# Editing a nanobody against bacteriohemerythrin

The target is bacteriohemerythrin from Bryobacterales: MAFLDWQESFSVKVPELDQQHRRLVDMINRLHDALKAGGDPHVAASILDDLVVYTRHHFSTEERFMEECGYPELEDHRRRHRAMEARVGAFRQEAGEGTIRFQLRLMNFLKEWLQKHILETDMRYSSHVAARHRQ

The starting binder is a nanobody (VHH): QVQLQESGGGLVQAGGSLRLSCAASGSISKRYAMGWYRQAPGKQRELVAVIGGLAIDYADSVKGRFTISRDNAKNTVYLQMDSLRPEDTAVYYCNAINPYDYKSTYWGQGTQVTVSS

Predicted complex (target, then binder):
């Protein structure tokens, strides 16, 4: 059983965004496995850095999609993305860089944040697209 | 401060190849991810490829045709573009991203790639 299992309930019914969400899940699981193995800590640090960068790319794609489909809550969604990015930066400063403790704490935060964000926030734009088709 | 300079754009026939380069000047950490975005007329900027410390990621539309690589000794990232199509026509932008400081993102001025049918 993976640290974070993909579930059908995570699908936002937009293939490109689902693929990116799956990629994020995969990167979180790879980070977990690297930390659990207890090997070279620079490997886990590199995976974590890459995961954080990919999250920003994902947010950019998601915001583009929402703008293109006329999603009325786009600006609220953007604010949530910026707040998460700011939290990640502040979290690094608070926790001390380069330690396994920091890596574990940030990994757990990203897992919990991603699940909540997909299920509660991203689903709103999925519902918006579905509602437009009911006419 | 970091400055990024793209080069290698131009006009090419469909099916052809181009290689873009992006040289970084100034201090840039190995921990910065580097990548390529593109913006076609009337469209929003989209990710093409990114290379981090360990991971390489591509947009689905370019997988198998484009290859990103990095020479840390020269502070340069490359984008090899093969099997070019008219829909690849865009301004291509290099960027460098600090994972933990979203305000420390740097962009180049862009280089035009035009693919004729």
């Amino acid at each position: 059983m993976a640290f974070l299992d993909w579930q059908e309930s995570f699908s936002v019914k937009v293939p490109e965004l689902d693929q990116q969400h799956r990629r994020l899940v995969d990167m979180i699981n790879r980070l977990h496995d690297a930390l659990k193995a207890g090997g070279d800590p620079h490997v886990a640090a590199s995976i974590l850095d890459d995961l954080v960068v990919y999250t920003r790319h994902h947010f950019s794609t998601e915001e583009r999609f929402m703008e293109e489909c006329g999603y009325p809550e786009l600006e609220d969604h953007r604010r949530r993305h910026r707040a998460m990015e700011a939290r990640v930066g502040a979290f690094r400063q608070e926790a001390g860089e380069g330690t396994i403790r920091f890596q574990l704490r940030l990994m757990n935060f990203l897992k919990e944040w991603l699940q909540k964000h997909i299920l509660e926030t991203d689903m709103r734009y999925s519902s918006h697209v579905a509602a437009r088709h009911r006419q | 401060q970091v400055q990024l300079q793209e080069s290698g754009g131009g006009l090419v026939q469909a099916g052809g190849s181009l290689r873009l380069s992006c040289a970084a000047s100034g201090s840039i950490s190995k921990r910065y991810a580097m990548g390529w975005y593109r913006q076609a007329p009337g469209k929003q900027r989209e990710l093409v490829a990114v290379i981090g410390g360990l991971a390489i990621d591509y947009a689905d539309s370019v997988k198998g045709r484009f290859t990103i690589s990095r020479d840390n000794a020269k502070n340069t990232v490359y984008l090899q573009m093969d099997s070019l199509r008219p829909e690849d026509t865009a301004v291509y932008y290099c960027n460098a991203i600090n994972p933990y400081d979203y305000k420390s993102t740097y962009w180049g001025q862009g280089t035009q790639v035009t693919v004729s049918s």

Residues are numbered sequentially along each chain, without an antibody numbering scheme. The target site is helical. Its Val52, Val53, Tyr54 and His57 offer nonpolar and aromatic surface, bordered by acidic Asp49 and Asp50 and basic Arg23, Arg56 and Arg92. The binder meets this site with its three CDR loops and part of its framework.

All structures and outcomes here are computed predictions, with no measurement behind them. Each candidate is made from, and compared with, the best design so far, called the working design.

## Candidate 1: Tyr100 to Gln

In the binder's CDR3, Tyr100 hydrogen-bonds to target Asp49 and lies against Asp49, Val52, Val88 and Arg92. Carrying Gln here, the binder is predicted to bind better than the starting design.

Gln100 hydrogen-bonds to target Asp49 and Arg92, although binder Asn98 loses its bond to target Arg56 and binder Pro99 leaves target Val52. An amide both donates and accepts hydrogen bonds, which may suit these oppositely charged partners. The edit is kept.

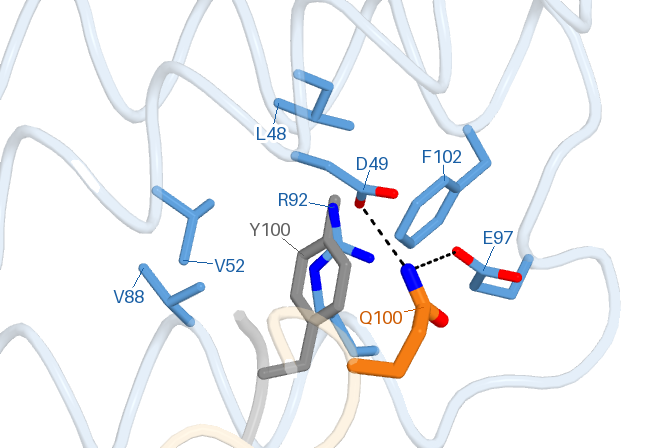
Tyr100 to Gln near target Asp49, Val52 and Arg92, with the old side chain gray, the new one orange and target residues blue. The close-ups each come from a single predicted structure, whose polar contacts are dashed; the text counts only contacts that most of the models share.

## Candidate 2: Gln100 to Asp and Tyr102 to Asn

Gln100 bonds to target Asp49 and Arg92. Binder Tyr102 rests on target Val52, Arg56 and Glu85, and its backbone bonds to Arg56. The paired edits are predicted to be strongly unfavorable.

No reliable binding arrangement emerges. Asp100 might repel target Asp49, and Asn102 gives up an aromatic surface, but their effects cannot be separated. Both edits are dropped.

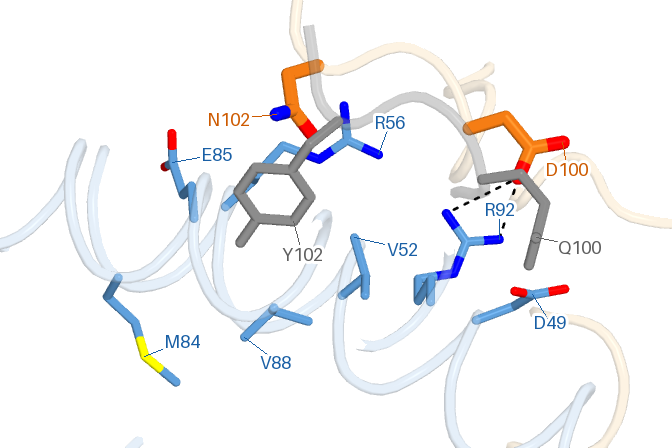
Gln100 to Asp and Tyr102 to Asn near target Asp49, Arg56, Glu85 and Arg92.

## Candidate 3: Pro99 to Asp

Pro99 in CDR3 sits against target Asp49, with a backbone hydrogen bond to target Arg92. Putting Asp here is expected to make binding much weaker.

The binder can no longer be placed with confidence. The edit probably loosens the loop while bringing like charges together. Pro99 stays.

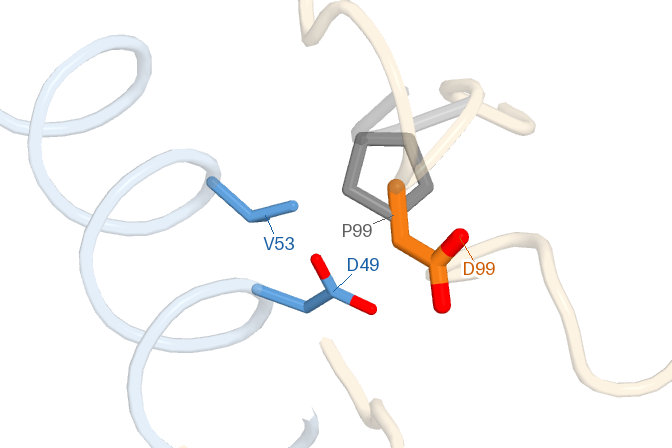
Pro99 to Asp, laid onto the earlier design's pose, beside target Asp49 and Val53.

## Candidate 4: Ala55 to Gly

Ala55 in CDR2 touches target Asp50 and hydrogen-bonds to it through the backbone. Given Gly instead, the binder is predicted to bind the target far worse.

The modelled complex is too uncertain to show contacts. Glycine could make the same backbone bond, so the cost may lie in lost methyl packing or added flexibility. Ala55 stays.

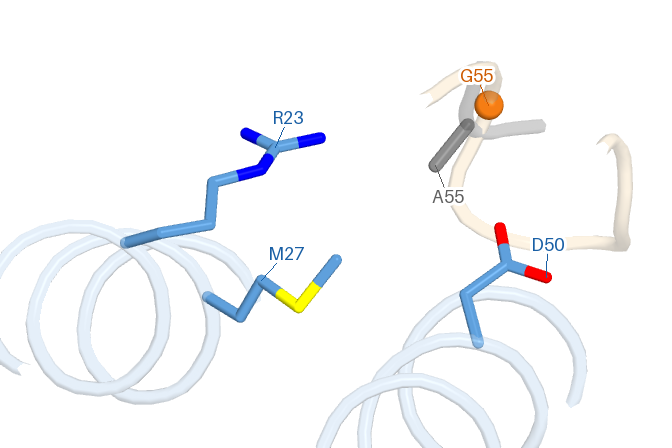
Ala55 to Gly, laid onto the earlier design's pose, near target Arg23, Met27 and Asp50.

## Candidate 5: Val50 to Phe

The binder's Val50, in CDR2, only grazes target Val53. After the edit to Phe, the modelled interface is plausibly more stable.

The ring lies against target Val53 and Tyr54. Elsewhere, binder Asp57 gains a hydrogen bond to target Tyr54, binder Tyr102 bonds to the backbone of target Val52, and binder Gln100 leans on target Arg92. Fuller nonpolar contact may help in this particular background. Phe50 is carried forward.

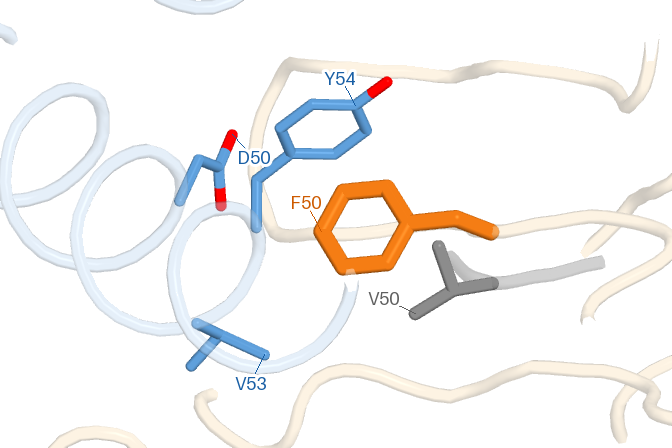
Val50 to Phe beside target Asp50, Val53 and Tyr54.

## Candidate 6: Gly52 to His and Tyr102 to Met

Gly52 in CDR2 lightly brushes target Asp50. Binder Tyr102 contacts target Val52, Arg56, Glu85 and Val88, with hydrogen bonds to Val52 and Arg56. Compared with the working design, these edits produce much looser predicted binding.

No dependable pose is found. Histidine may crowd CDR2, or methionine may fail to replace the tyrosine's ring and hydroxyl. Neither edit is kept.

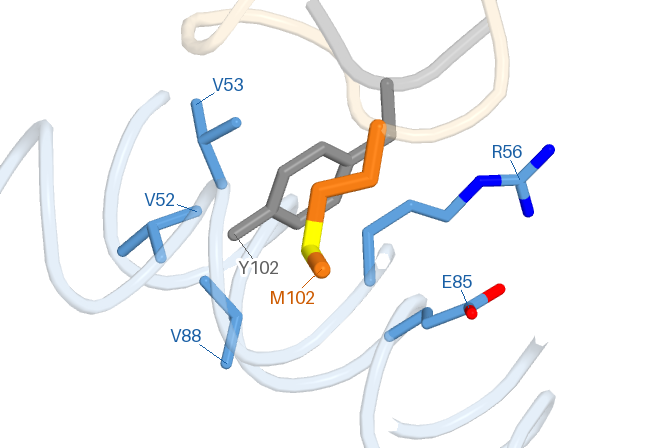
Tyr102 to Met near target Val52, Arg56, Glu85 and Val88.

## Candidate 7: Ala33 to Gly and Gly53 to Arg

Ala33 in CDR1 rests on target Val53, while the backbone of Gly53 in CDR2 bonds to target Asp50. Carrying both edits, the binder is predicted to bind better than the working design.

Arg53 keeps the backbone bond and adds a hydrogen bond to target Ser46 and a salt bridge to target Asp49. Gly33 scarcely reaches target Val53. Binder Arg31 now pairs with target Glu97, and binder Ile97 meets target Arg56 and His57, while binder Leu54 and Gln100 lose some contacts. The gain could come from either edit or both, and both are kept.

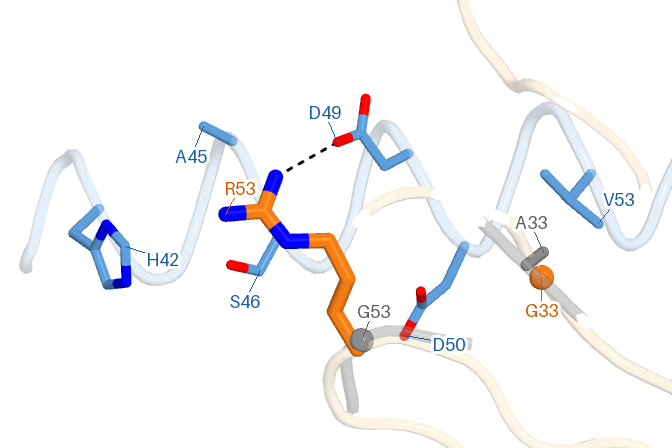
Ala33 to Gly and Gly53 to Arg near target Ser46, Asp49, Asp50 and Val53.

## Candidate 8: Phe50 to Val

Phe50 now covers target Val53, Tyr54 and His57. Returning to Val has essentially no predicted effect on binding.

Val50 touches only target His57. The ring's earlier advantage seems to depend on the surrounding sequence, and the contacts do not explain why. The working design retains Phe50.

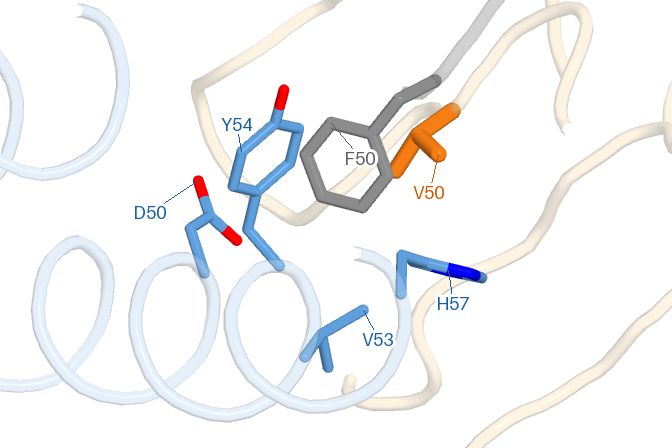
Phe50 to Val beside target Val53, Tyr54 and His57.

## Candidate 9: Gly52 to Ile and Arg53 to Leu

Gly52 makes only slight contact with target Asp50, and binder Arg53 engages target Ser46, Asp49 and Asp50. Adding these edits is expected to make binding far weaker.

Ile52 presses on target Asp50 and Val53. Leu53 keeps its backbone bond but lacks arginine's polar side-chain contacts, and binder Ala55 loses its hold on target Asp50. Bulk at position 52 may displace the loop, which would also fit candidate 6, though neither candidate isolates it. Both edits are dropped.

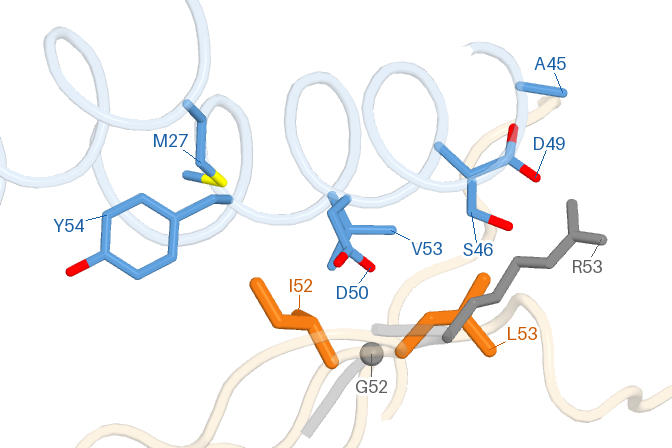
Gly52 to Ile and Arg53 to Leu near target Ser46, Asp49, Asp50 and Val53.

## Candidate 10: Ile56 to Val

Ile56 in CDR2 just reaches target Arg23. Given Val, the binder is expected to bind about as well as before.

Val56 makes no consistent target contact, suggesting that this peripheral position has little to lose from shortening. Ile56 stays.

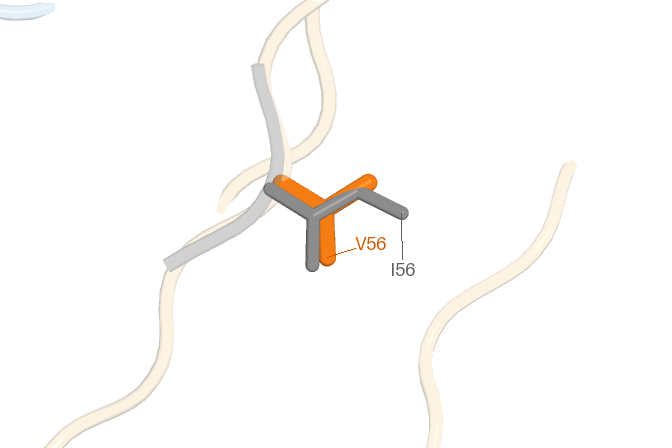
Ile56 to Val, with no target residue close enough to be drawn.

## Candidate 11: Asp57 to Glu

Asp57 in CDR2 lies against target Arg23 and hydrogen-bonds to target Tyr54. With Glu, the modelled interface is plausibly as stable as before.

Glu57 touches both residues and forms a salt bridge with Arg23, but binder Arg31 and Gln100 lose their links to target Glu97. Gains and losses may cancel. The edit is not adopted.

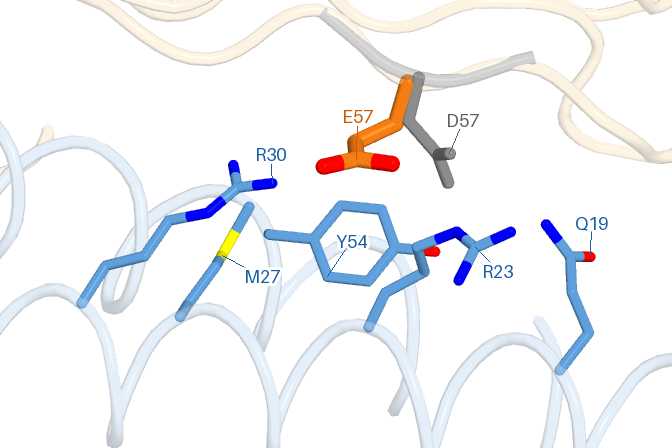
Asp57 to Glu near target Gln19, Arg23 and Tyr54.

## Candidate 12: Arg53 to Ser

Arg53 bonds to target Ser46 and Asp49 through its side chain, and to target Asp50 through its backbone. Compared with the working design, Ser produces roughly equivalent predicted binding.

Ser53 still touches target Ser46 and keeps the backbone bond. The salt bridge to Asp49 is gone, so it appears dispensable. Arg53 stays.

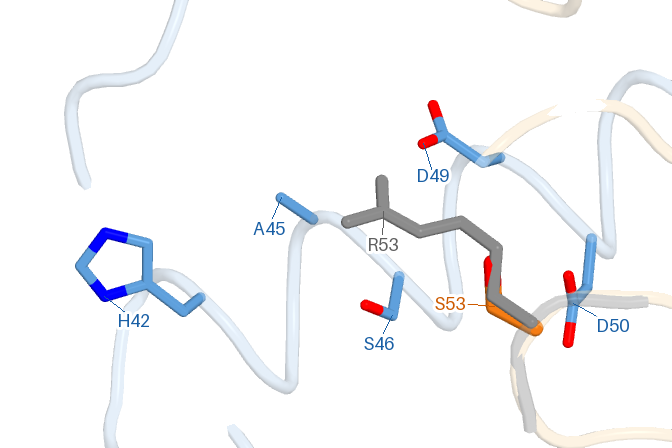
Arg53 to Ser beside target Ser46, Asp49 and Asp50.

## Candidate 13: Phe50 to Met

Phe50 spans target Val53, Tyr54 and His57. Carrying Met, the binder is predicted to bind much like the working design.

Met50 still reaches target Tyr54 and His57, so a flexible nonpolar chain seems an adequate substitute for the ring. Phe50 stays.

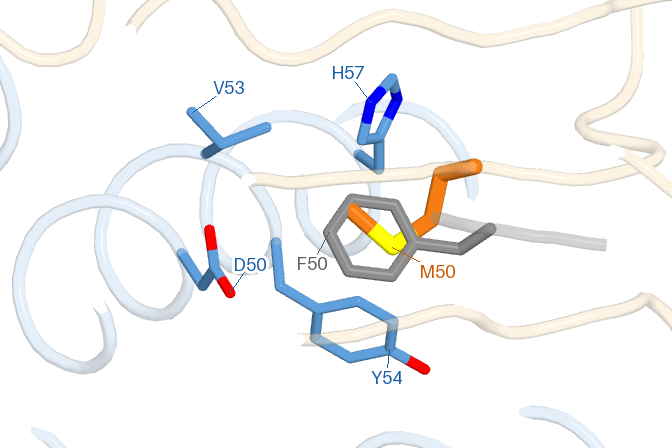
Phe50 to Met beside target Val53, Tyr54 and His57.

## Candidate 14: Arg53 to His

Arg53 contacts target Ser46, Asp49 and Asp50. The edit to His is predicted to have no appreciable effect.

His53 lies against target Ser46 and Asp50 and preserves the backbone bond. As with serine, that bond may matter more than side-chain charge. Arg53 is retained.

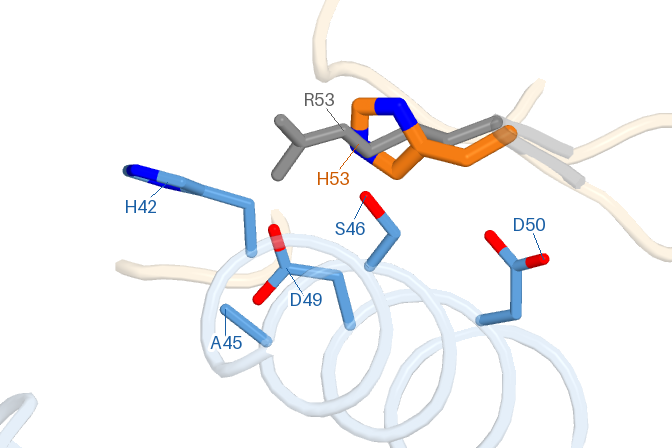
Arg53 to His beside target Ser46, Asp49 and Asp50.

## Candidate 15: Leu54 to Ala

Leu54 in CDR2 rests on target Val43 and Ser46, and its backbone bonds to target Asp50. Introducing Ala is expected to leave binding about the same.

Ala54 loses target Val43 but keeps the other contacts, suggesting that the leucine's tip contributes little. Leu54 stays.

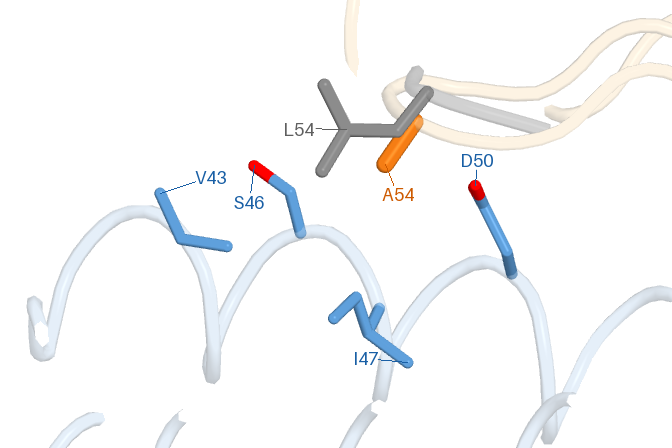
Leu54 to Ala near target Val43, Ser46, Ile47 and Asp50.

## Candidate 16: Phe50 to Arg

Phe50 sits on the patch formed by target Val53, Tyr54 and His57. Given Arg, the binder is predicted to bind far worse.

No trustworthy complex is obtained. Since Val, Met and Phe are all accommodated, the likely problem is burying a long, charged side chain against a largely nonpolar surface. The edit is dropped.

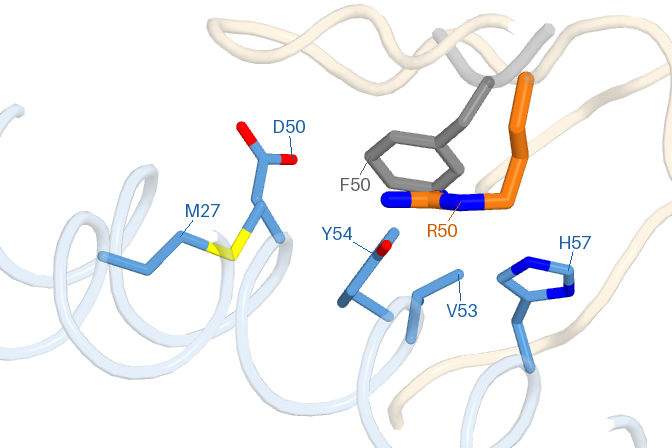
Phe50 to Arg near target Asp50, Val53, Tyr54 and His57.

## Candidate 17: Phe50 to Val and Asp57 to Val

Phe50 contacts target Val53, Tyr54 and His57, while binder Asp57 touches target Arg23 and bonds to Tyr54. After both edits, the modelled interface is plausibly about as stable as before.

Val50 keeps only target His57, and Val57 lies against target Arg23 and Tyr54. Read alongside candidate 8, this suggests that nonpolar contact can replace the hydrogen bond at binder position 57. The working design is unchanged.

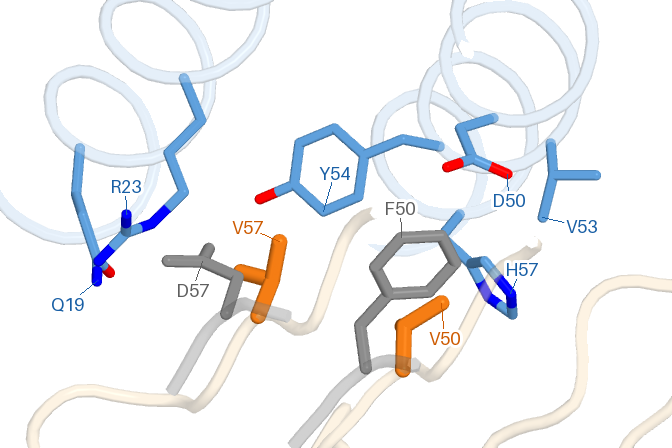
Phe50 to Val and Asp57 to Val near target Arg23, Val53, Tyr54 and His57.

## Candidate 18: Asp57 to Val and Ile97 to Ala

Asp57 meets target Arg23 and Tyr54, and Ile97 in CDR3 lies against target Val53, Arg56 and His57. Compared with the working design, these edits produce tighter predicted binding.

Val57 rests on target Arg23 and Tyr54, and Ala97 touches only target Val53. Binder Asn98 regains its backbone bond to target Arg56 and binder Tyr102 reaches target Ala86, while the links to target Glu97 disappear. A smaller residue 97 may let CDR3 settle more comfortably, but Ala97 is never tested alone, so the gain belongs to the pair. Both edits are kept.

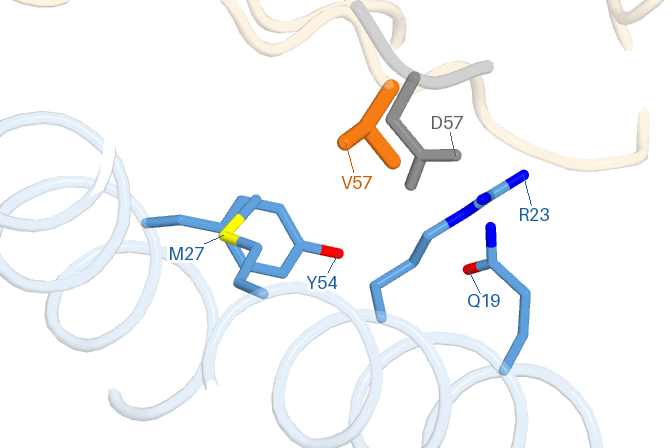
Asp57 to Val near target Gln19, Arg23, Met27 and Tyr54.

## The resulting design

Candidate 18 is the best overall and is predicted to bind far better than the start, with a confidently modelled interface. It carries Ala33 to Gly, Val50 to Phe, Gly53 to Arg, Asp57 to Val, Ile97 to Ala and Tyr100 to Gln.

Its sequence is: QVQLQESGGGLVQAGGSLRLSCAASGSISKRYGMGWYRQAPGKQRELVAFIGRLAIVYADSVKGRFTISRDNAKNTVYLQMDSLRPEDTAVYYCNAANPQDYKSTYWGQGTQVTVSS

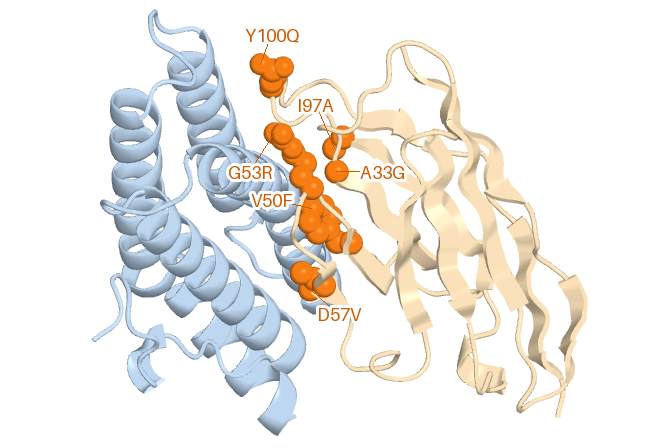
The final complex, with the target pale blue, the binder pale orange and side chains that differ from the start as orange spheres.

## What this target wants from a binder

The predictions favor a CDR2 whose backbone at positions 53 to 55 holds target Asp50, with Gly52 and Ala55 preserved. The side chains between them are more forgiving: Arg, Ser or His serves at 53, and Leu or Ala at 54. Binder position 50 suits a nonpolar residue facing target Val53, Tyr54 and His57, while binder position 57 accepts Asp, Glu or Val.

In CDR3, the predictions favor Ala97 in combination with Val57, Pro99 against target Asp49 and Val53, Gln over Tyr at 100, and Tyr102 retained beside target Arg56 and Glu85. Binder Arg31, Tyr37 and Gln44 also contact target Asp49, His57 and Arg64 respectively, though no edit tests them.

The predictions disfavor Arg at binder position 50, Gly at 55 and Asp at 99. Bulk at 52, Asp at 100 and replacement of Tyr102 are also suspect, although that evidence comes only from paired edits. Overall, preserving loop shape and nonpolar contact appears to count for more than adding salt bridges.